A phenylalanine on one of the target's loops offered a broad, nonpolar surface on which a binder could rest. Around it lay a second phenylalanine, a glycine-rich loop and a patch of positive charge. The target was a bacterial FtsJ-like RNA-binding methyltransferase, and the starting design was a helical minibinder of 67 residues. Every structure and outcome here was predicted, and no binding measurements were involved.

Target sequence: MAKRERIDKLLLERGLAETRARAQALVMAGEVLVGDHRVDKPGQLVDPELPIRLKGEGLRYVSRGALKLEGALDTFGIDPAGLRCVDLGASTGGFTDLLLQRGAEAVWAVDVGYGQLHEKLRQDPRVHSFERVNARTVGLEQLGAEPFDLAVMDLSFISLELVLPAARSLVRPGGQLVMLVKPQFEVGPKDVGNGGVVRDPEKRQEAIDRIADFCRGLRLEVRGIVDSPILGPAGNLEALLWAARIDSQES

Starting design: MKKIDIEDFLEILEVLFLEGRKKGKVEDIEELAKYYIENEEELEKVLKKYNPEGYDIKEFLKFLKKF

Backbone model:
């Protein structure tokens, strides 16, 4: 069993801080991540084999959340260049930032909250920010938009089943959706362990399968599912689901 | 007590939601804010559990009230 070591000492040893005092200041400021989880006590014992990094170090996007979509787009081979996209659950704008860096024509950034979108994105003329908008009921008229080529979804605190009907209606026939399936928001309360983590892999898979089946019931063709390349904030292993809107037969 | 940023707030908010839902007290984001604004002792317990140095509870409540 690997011996645990003080995080402040490890920071100094690995050159992430020049002095012990600086290392302690970084830890107390919440700037240090161990295994993607923040540590905030300088003497906290950690597994030295876990990745240790400074918050924001090396990140090309306004938010780590972008890495989830990046992994999915790369694996699925989806190129957003020239596409009109909607980002449901935009938050600080990680998905939006990624889409723009990949050449999206425009992104509608939709979120239930206030003032969360990073200032550089808020000021970008390709970004259409909509705050205090509930993804359960959002429509094209409200957004002032024609149907989108691509919808990306990073939604918390709600099952995708409640949002997918609206999300589907935003995408043109033949258009695409990439959604983050978060098992912690899909399973029943008893299946969520301490710290908000769904640890049972069978319960995780059941949640993913249920969402995939729900998509098919909405005439969304499921094209792929991949694990997120990074854990969610509480440590959950999330999944990215890729679907396409099948031709509508509404009467 | 240190100042909370938006990334920290959102990370903790997920945990608060899931803990509150497990207790049968929270079913959606509106109930989350109402419950923890009205039950500051429970909020403080969760904040200390996931960040033992703690955030200023008043600052966290300010973010909560914006939801």
């Amino acid at each position: 069993m690997a011996k645990r070591e003080r995080i402040d000492k490890l920071l100094l040893e690995r050159g992430l801080a020049e002095t012990r005092a600086r290392a302690q200041a970084l830890v107390m400021a919440g700037e240090v991540l161990v295994g993607d989880h923040r540590v905030d006590k300088p003497g906290q014992l950690v597994d030295p084999e876990l990745p240790i990094r400074l918050k924001g170090e090396g990140l090309r996007y306004v938010s780590r959340g972008a890495l989830k979509l990046e992994g999915a787009l790369d694996t699925f081979g989806i190129d957003p260049a020239g596409l009109r996209c909607v980002d449901l659950g935009a938050s600080t704008g990680g998905f939006t930032d990624l889409l723009l860096q990949r050449g999206a024509e425009a992104v509608w950034a939709v979120d239930v909250g206030y003032g969360q979108l990073h200032e550089k994105l808020r000021q970008d003329p390709r970004v259409h920010s909509f705050e205090r908008v509930n993804a359960r009921t959002v429509g094209l008229e409200q957004l002032g938009a024609e149907p989108f080529d691509l919808a990306v979804m990073d939604l918390s605190f709600i099952s995708l089943e409640l949002v997918l009907p609206a999300a589907r209606s935003l995408v043109r026939p033949g258009g695409q959706l990439v959604m983050l399936v978060k098992p912690q928001f899909e399973v029943g309360p008893k299946d969520v362990g301490n710290g908000g983590v769904v640890r049972d892999p069978e319960k995780r898979q059941e949640a993913i399968d249920r969402i995939a089946d729900f998509c098919r019931g909405l005439r969304l063709e499921v094209r792929g599912i991949v694990d997120s390349p990074i854990l969610g904030p509480a440590g959950n292993l999330e999944a990215l689901l890729w679907a396409a809107r099948i031709d509508s037969q509404e009467s | 007590m240190k100042k909370i940023d938006i990334e920290d707030f959102l990370e903790i908010l997920e945990v608060l939601f899931l803990e509150g839902r497990k207790k049968g007290k929270v079913e959606d984001i509106e109930e989350l804010a109402k419950y923890y604004i009205e039950n500051e002792e429970e909020l403080e317990k969760v904040l200390k559990k996931y960040n033992p140095e703690g955030y200023d509870i008043k600052e966290f409540l300010k973010f909560l009230k914006k939801f």

The binder lay with its first helix across the site, from the target's Arg38 and Lys55, past those phenylalanines, Phe157 and Phe185, to the loop running from Val187 to Gly196. Each mutant was made from, and compared with, the best design so far, called the working design.

For D8N, K22E and Y55W together, predicted binding to the target was lower. The binder's Asp8 had formed salt bridges with the target's Arg38 and Lys55, its Tyr55 had hydrogen-bonded to Arg38, and its Lys22 had grazed the glycine-rich loop. The mutant could not be placed reliably, so the cost could not be divided among the changes.

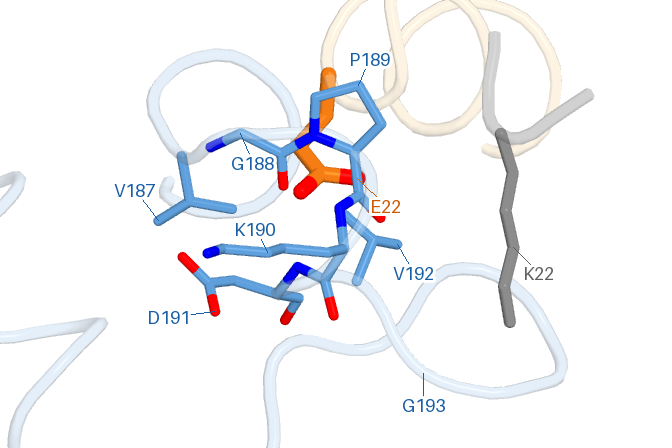
K22E, overlaid on the earlier pose near the target's Pro189, Val192 and Gly193, with the old side chain gray, the new one orange and target residues blue. These views use one predicted model apiece and draw its polar contacts as dashes; the discussion ignores those that don't recur across predictions.

I29F, on the binder's second helix, drew a predicted call of no difference. Both side chains rested on the target's Phe157, so a larger, aromatic group apparently added little. The binder's Asp5 and Asp8 lost their salt bridges to the target's Lys55 without an evident net cost.

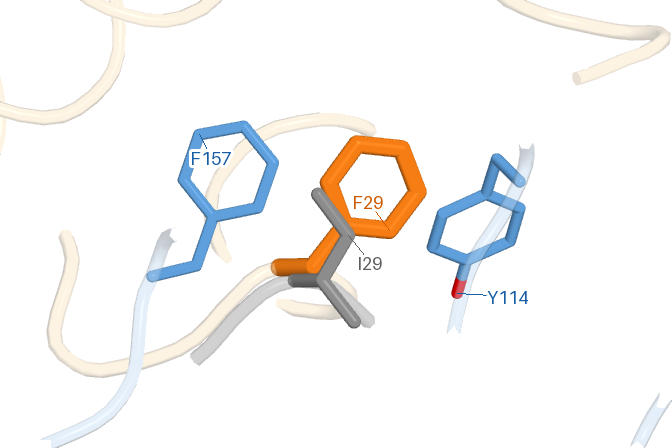
I29F beside the target's Tyr114 and Phe157.

It was the L18E mutant that was assessed next, and its predicted binding was weaker than the working design's. Leu18 had nestled against the target's Gln184, Phe185 and Gly196, whereas glutamate reached only Val192. The binder shifted, and its Glu19 lost a hydrogen bond to the backbone of the target's Gly195. A charged group was probably a poor fit for this largely nonpolar niche.

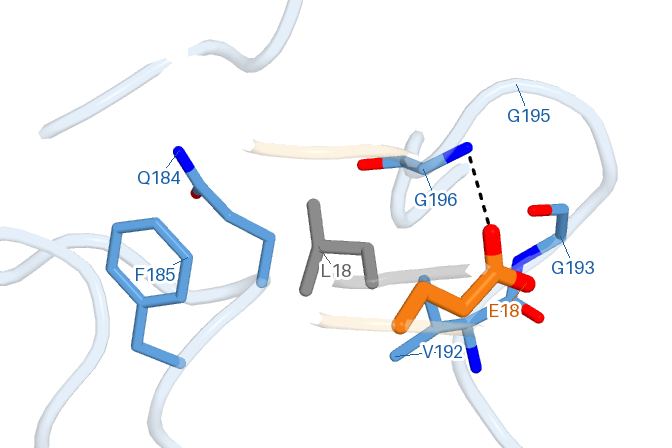
L18E among the target's Gln184, Phe185, Val192 and Gly196.

Modeling suggested that, with K2L, the binder retained its affinity. Lys2 had touched the target's Ala29 while sitting near the like charge of Arg38, and leucine made no lasting contact. New polar contacts appeared from the binder's Glu7 to the target's Ser63 and from its Glu53 to Arg38, but brought no net gain.

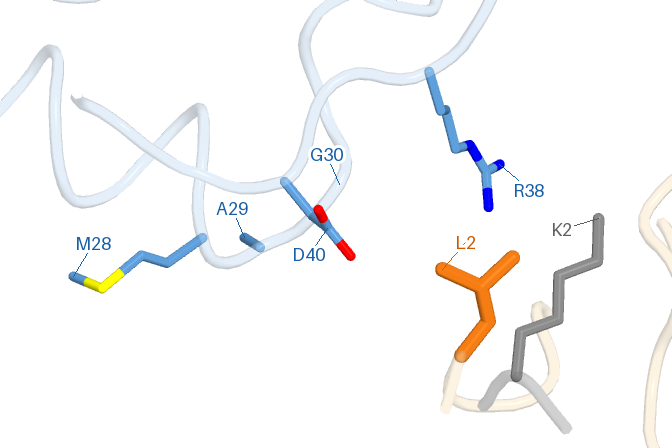
K2L near the target's Ala29, Arg38 and Asp40.

The complex bearing E14N was predicted to be looser than that of the working design. Glu14, midway along the first helix, had hydrogen-bonded to the target's Gln184 and lain against Phe185 and Pro233, despite the nearby negative charge of Glu238. Asparagine removed that charge pairing but was also shorter, and no dependable binding arrangement emerged.

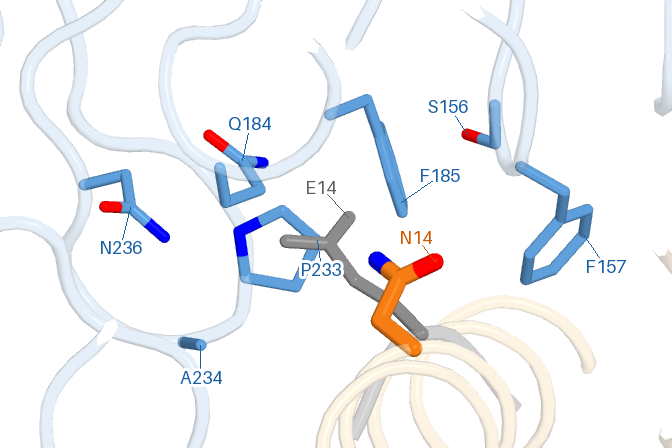
E14N with the target's Gln184, Phe185 and Pro233.

I'd call E7I with E14D a heavy loser for predicted binding. The binder's Glu7 had only brushed the target's Lys55 and Ser63, and the mutant's position on the target was uncertain. Aspartate kept the charge of Glu14 but, like asparagine, lacked one methylene group. This hinted that reach mattered, although E7I may have contributed.

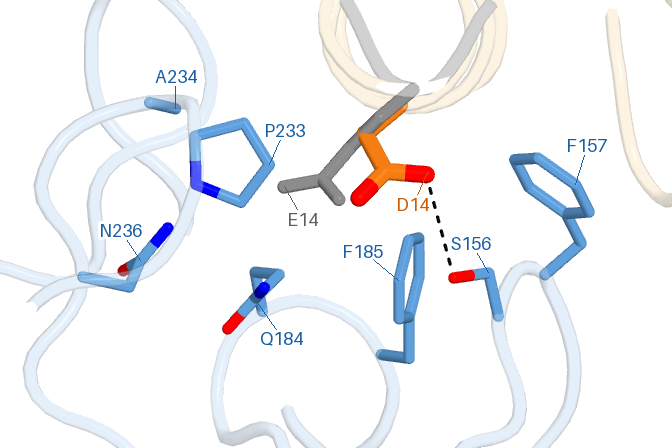
E14D with the target's Gln184, Phe185 and Pro233.

For N51R, predicted binding held steady. Asn51, on a binder loop, had skimmed the target's Arg38 and Asp40, and arginine found no regular partner. The salt bridges to the target's Lys55 dropped out again, suggesting that they were individually dispensable.

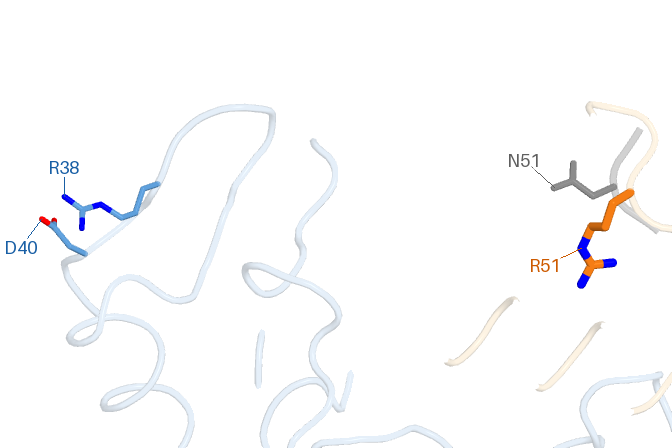
N51R near the target's Arg38 and Asp40.

F17Y, L18Q and F67L together drew a predicted call of worse. Tyr17 kept the contacts of Phe17 with both target phenylalanines, and the binder's terminal residue 67 remained marginal. Gln18 hydrogen-bonded to the backbone of the target's Gln184 and touched Val192, but left Phe185 and Gly196, and the binder moved. The resemblance to L18E suggested that position 18 preferred a nonpolar side chain, though this mutant did not isolate it.

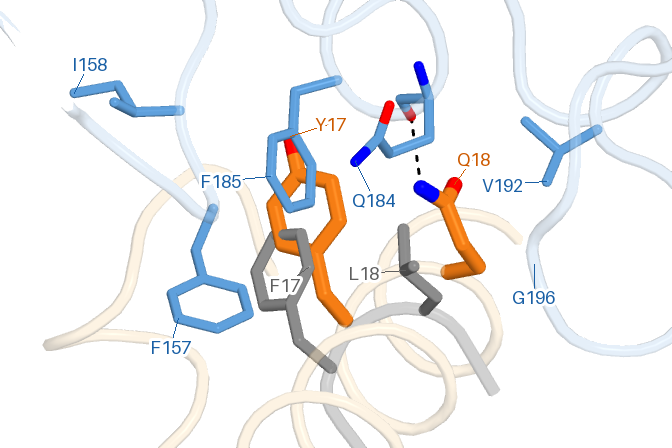
L18Q and F17Y against the target's Phe157, Gln184, Phe185 and Val192.

When the E14I mutant was assessed, its predicted binding was weaker than the working design's. Isoleucine settled against the target's Ser156, Phe157 and Phe185, but could not hydrogen-bond to Gln184 and no longer touched Pro233. Taken together, the changes at position 14 implied a need for both length and a polar tip.

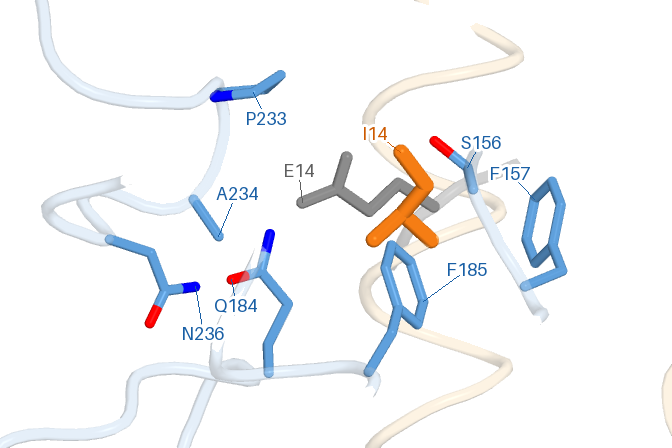
E14I among the target's Ser156, Phe157, Gln184 and Phe185.

Modeling suggested that, with K22R and E53T, the binder gained affinity. Where Lys22 had only grazed the glycine-rich loop, Arg22 lay along the target's Gly193 and Asn194 and hydrogen-bonded to the latter, as suited its flat, donor-rich guanidinium group. Thr53 made slight contact with the target's Arg38, where Glu53 had made none consistently, and the binder's Glu7 gained contacts with Ser63 and Thr92. Arg22 seemed the likelier cause, but neither change was tested alone. Both entered the working design.

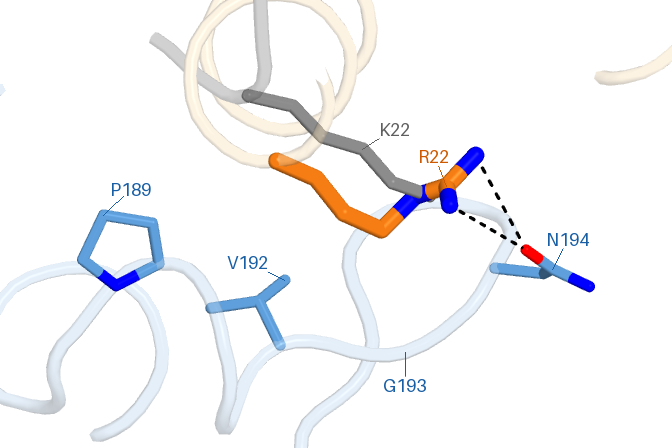
K22R beside the target's Pro189, Val192, Gly193 and Asn194.

The complex bearing K2M, I29V and Y55E was predicted to be about as tight as that of the working design. Met2 kept only a glancing contact with the target's Ala29, and Val29 of the binder still reached Phe157. The binder's Glu55 gave up the tyrosine's contact with the target's Arg38 and formed no salt bridge in its place, a reminder that opposite charges do not always pair.

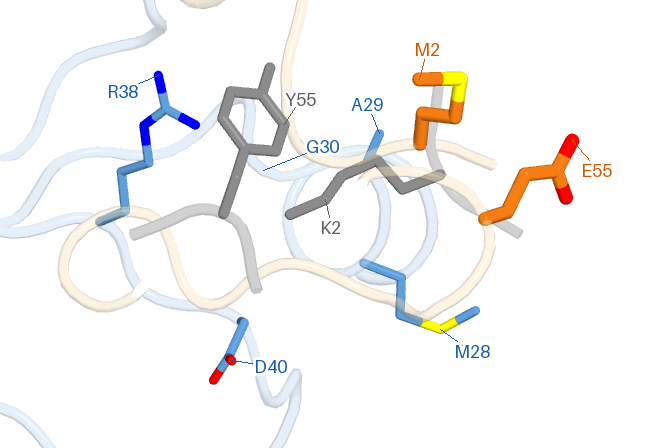
K2M and Y55E near the target's Ala29, Arg38 and Asp40.

I'd call D8E neutral for predicted binding. In the working design Asp8 paired with the target's Lys55, while the longer glutamate had no consistent partner. That bridge again appeared to count for little on its own.

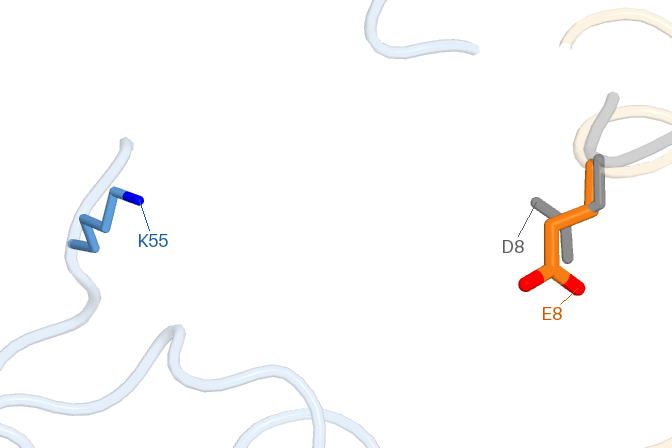
D8E beside the target's Lys55.

For E11M with F17E, predicted binding was far lower. The binder's Glu11 had rested on the target's Pro233, and its Phe17 had spanned Phe157 and Phe185. No trustworthy model of the complex resulted. Replacing an aromatic ring with a charge against two phenylalanines was the more plausible cause, although E11M could not be excluded.

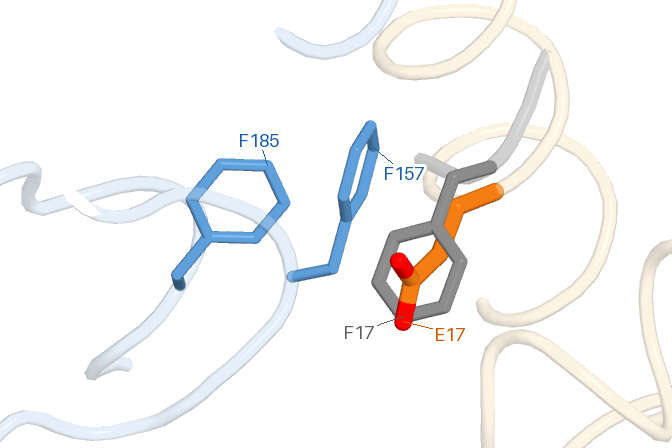
F17E with the target's Phe157 and Phe185.

R21Y drew a predicted call of better. In the working design, Arg21 leaned only on the target's Pro189. Tyrosine covered Gly188, Pro189 and Val192 and hydrogen-bonded to the backbone of Val187. A flat ring with a hydroxyl evidently suited a loop offering both nonpolar surface and exposed backbone, and the change was carried forward.

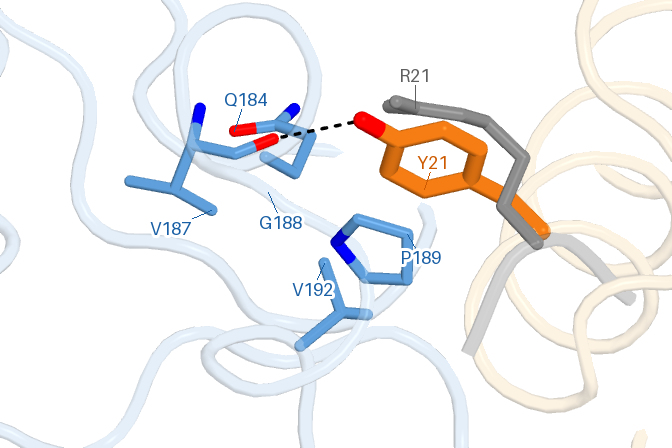
R21Y against the target's Val187, Gly188, Pro189 and Val192.

It was the mutant with L10I and Y21W that came next, and its predicted binding was weaker than the working design's. Ile10, like Leu10, hardly met the target's Ser91 and Gln116. Trp21 stayed on Gly188 and Pro189 but lost Val192 and the hydrogen bond to Val187, while the binder's Asp8 lost its bridge to Arg38. The missing hydroxyl offered a likely explanation, though isoleucine is also a poorer helix former than leucine.

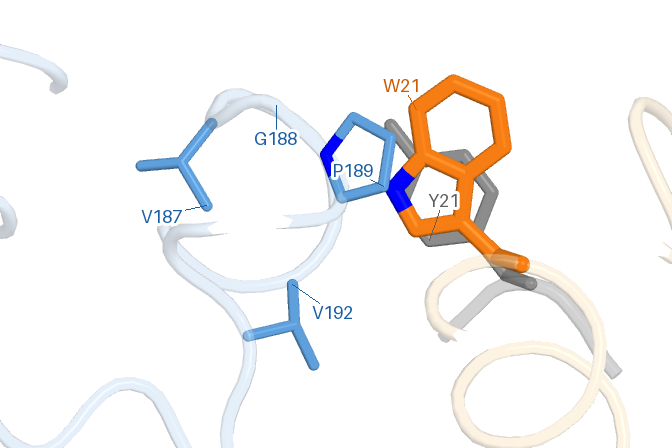
Y21W against the target's Val187, Gly188, Pro189 and Val192.

Modeling suggested that, with D5N and R22E, the binder lost much of its affinity. Asp5 had formed a salt bridge with the target's Lys55, while Arg22 had touched Val192 and hydrogen-bonded to Asn194. The mutant could not be positioned with confidence. Both mutants with Glu22 had now fared poorly, perhaps because a carboxylate could not donate hydrogen bonds to the loop, but each had also lost an aspartate from the binder.

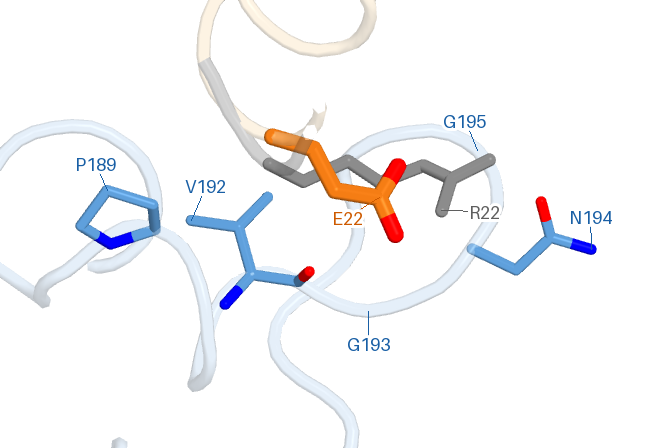
R22E beside the target's Val192, Gly193 and Asn194.

The complex bearing D8E, I29V and L32A was predicted to be tighter than that of the working design. Glu8 kept the aspartate's bridges to the target's Arg38 and Lys55, Val29 stayed on Phe157, and position 32 had no sustained target contact before or after. The binder's Glu14 gained contact with Phe157, and its Glu19 with Gly195. D8E and I29V had each appeared in neutral mutants, and the contacts did not clearly explain the gain. All three changes were kept.

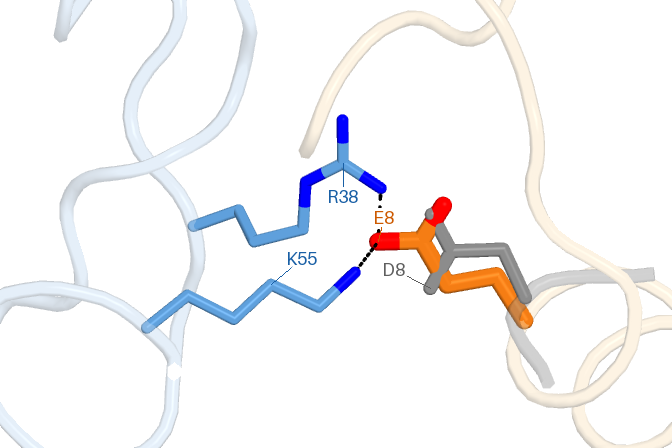
D8E with the target's Arg38 and Lys55.

This design was the best overall, carrying D8E, R21Y, K22R, I29V, L32A and E53T. Its interface was modeled with confidence, and it was predicted to bind far better than the starting design.

Final design: MKKIDIEEFLEILEVLFLEGYRKGKVEDVEEAAKYYIENEEELEKVLKKYNPTGYDIKEFLKFLKKF

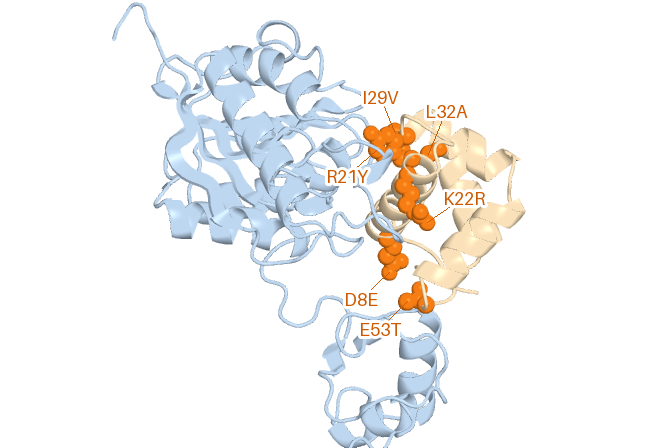
The final complex, with the target pale blue, the binder pale orange and the side chains that differ from the start shown as orange spheres.

The predictions favored a binder anchored by its first helix. At the center, they favored an aromatic residue at position 17 against the target's Phe157 and Phe185, leucine at 18 against Phe185 and Gly196, and glutamate at 14 reaching Gln184. Along the target's glycine-rich loop, they favored tyrosine at 21 and, less certainly, arginine at 22. Acidic residues at 5 and 8 complemented the target's Arg38 and Lys55, though individual bridges came and went. Position 29 accepted nonpolar side chains of several sizes, and positions 2 and 51 tolerated change. The predictions argued against shorter or purely nonpolar residues at 14 and polar ones at 18. On the evidence of combined changes only, they also disfavored glutamate at 17 or 22 and tryptophan at 21.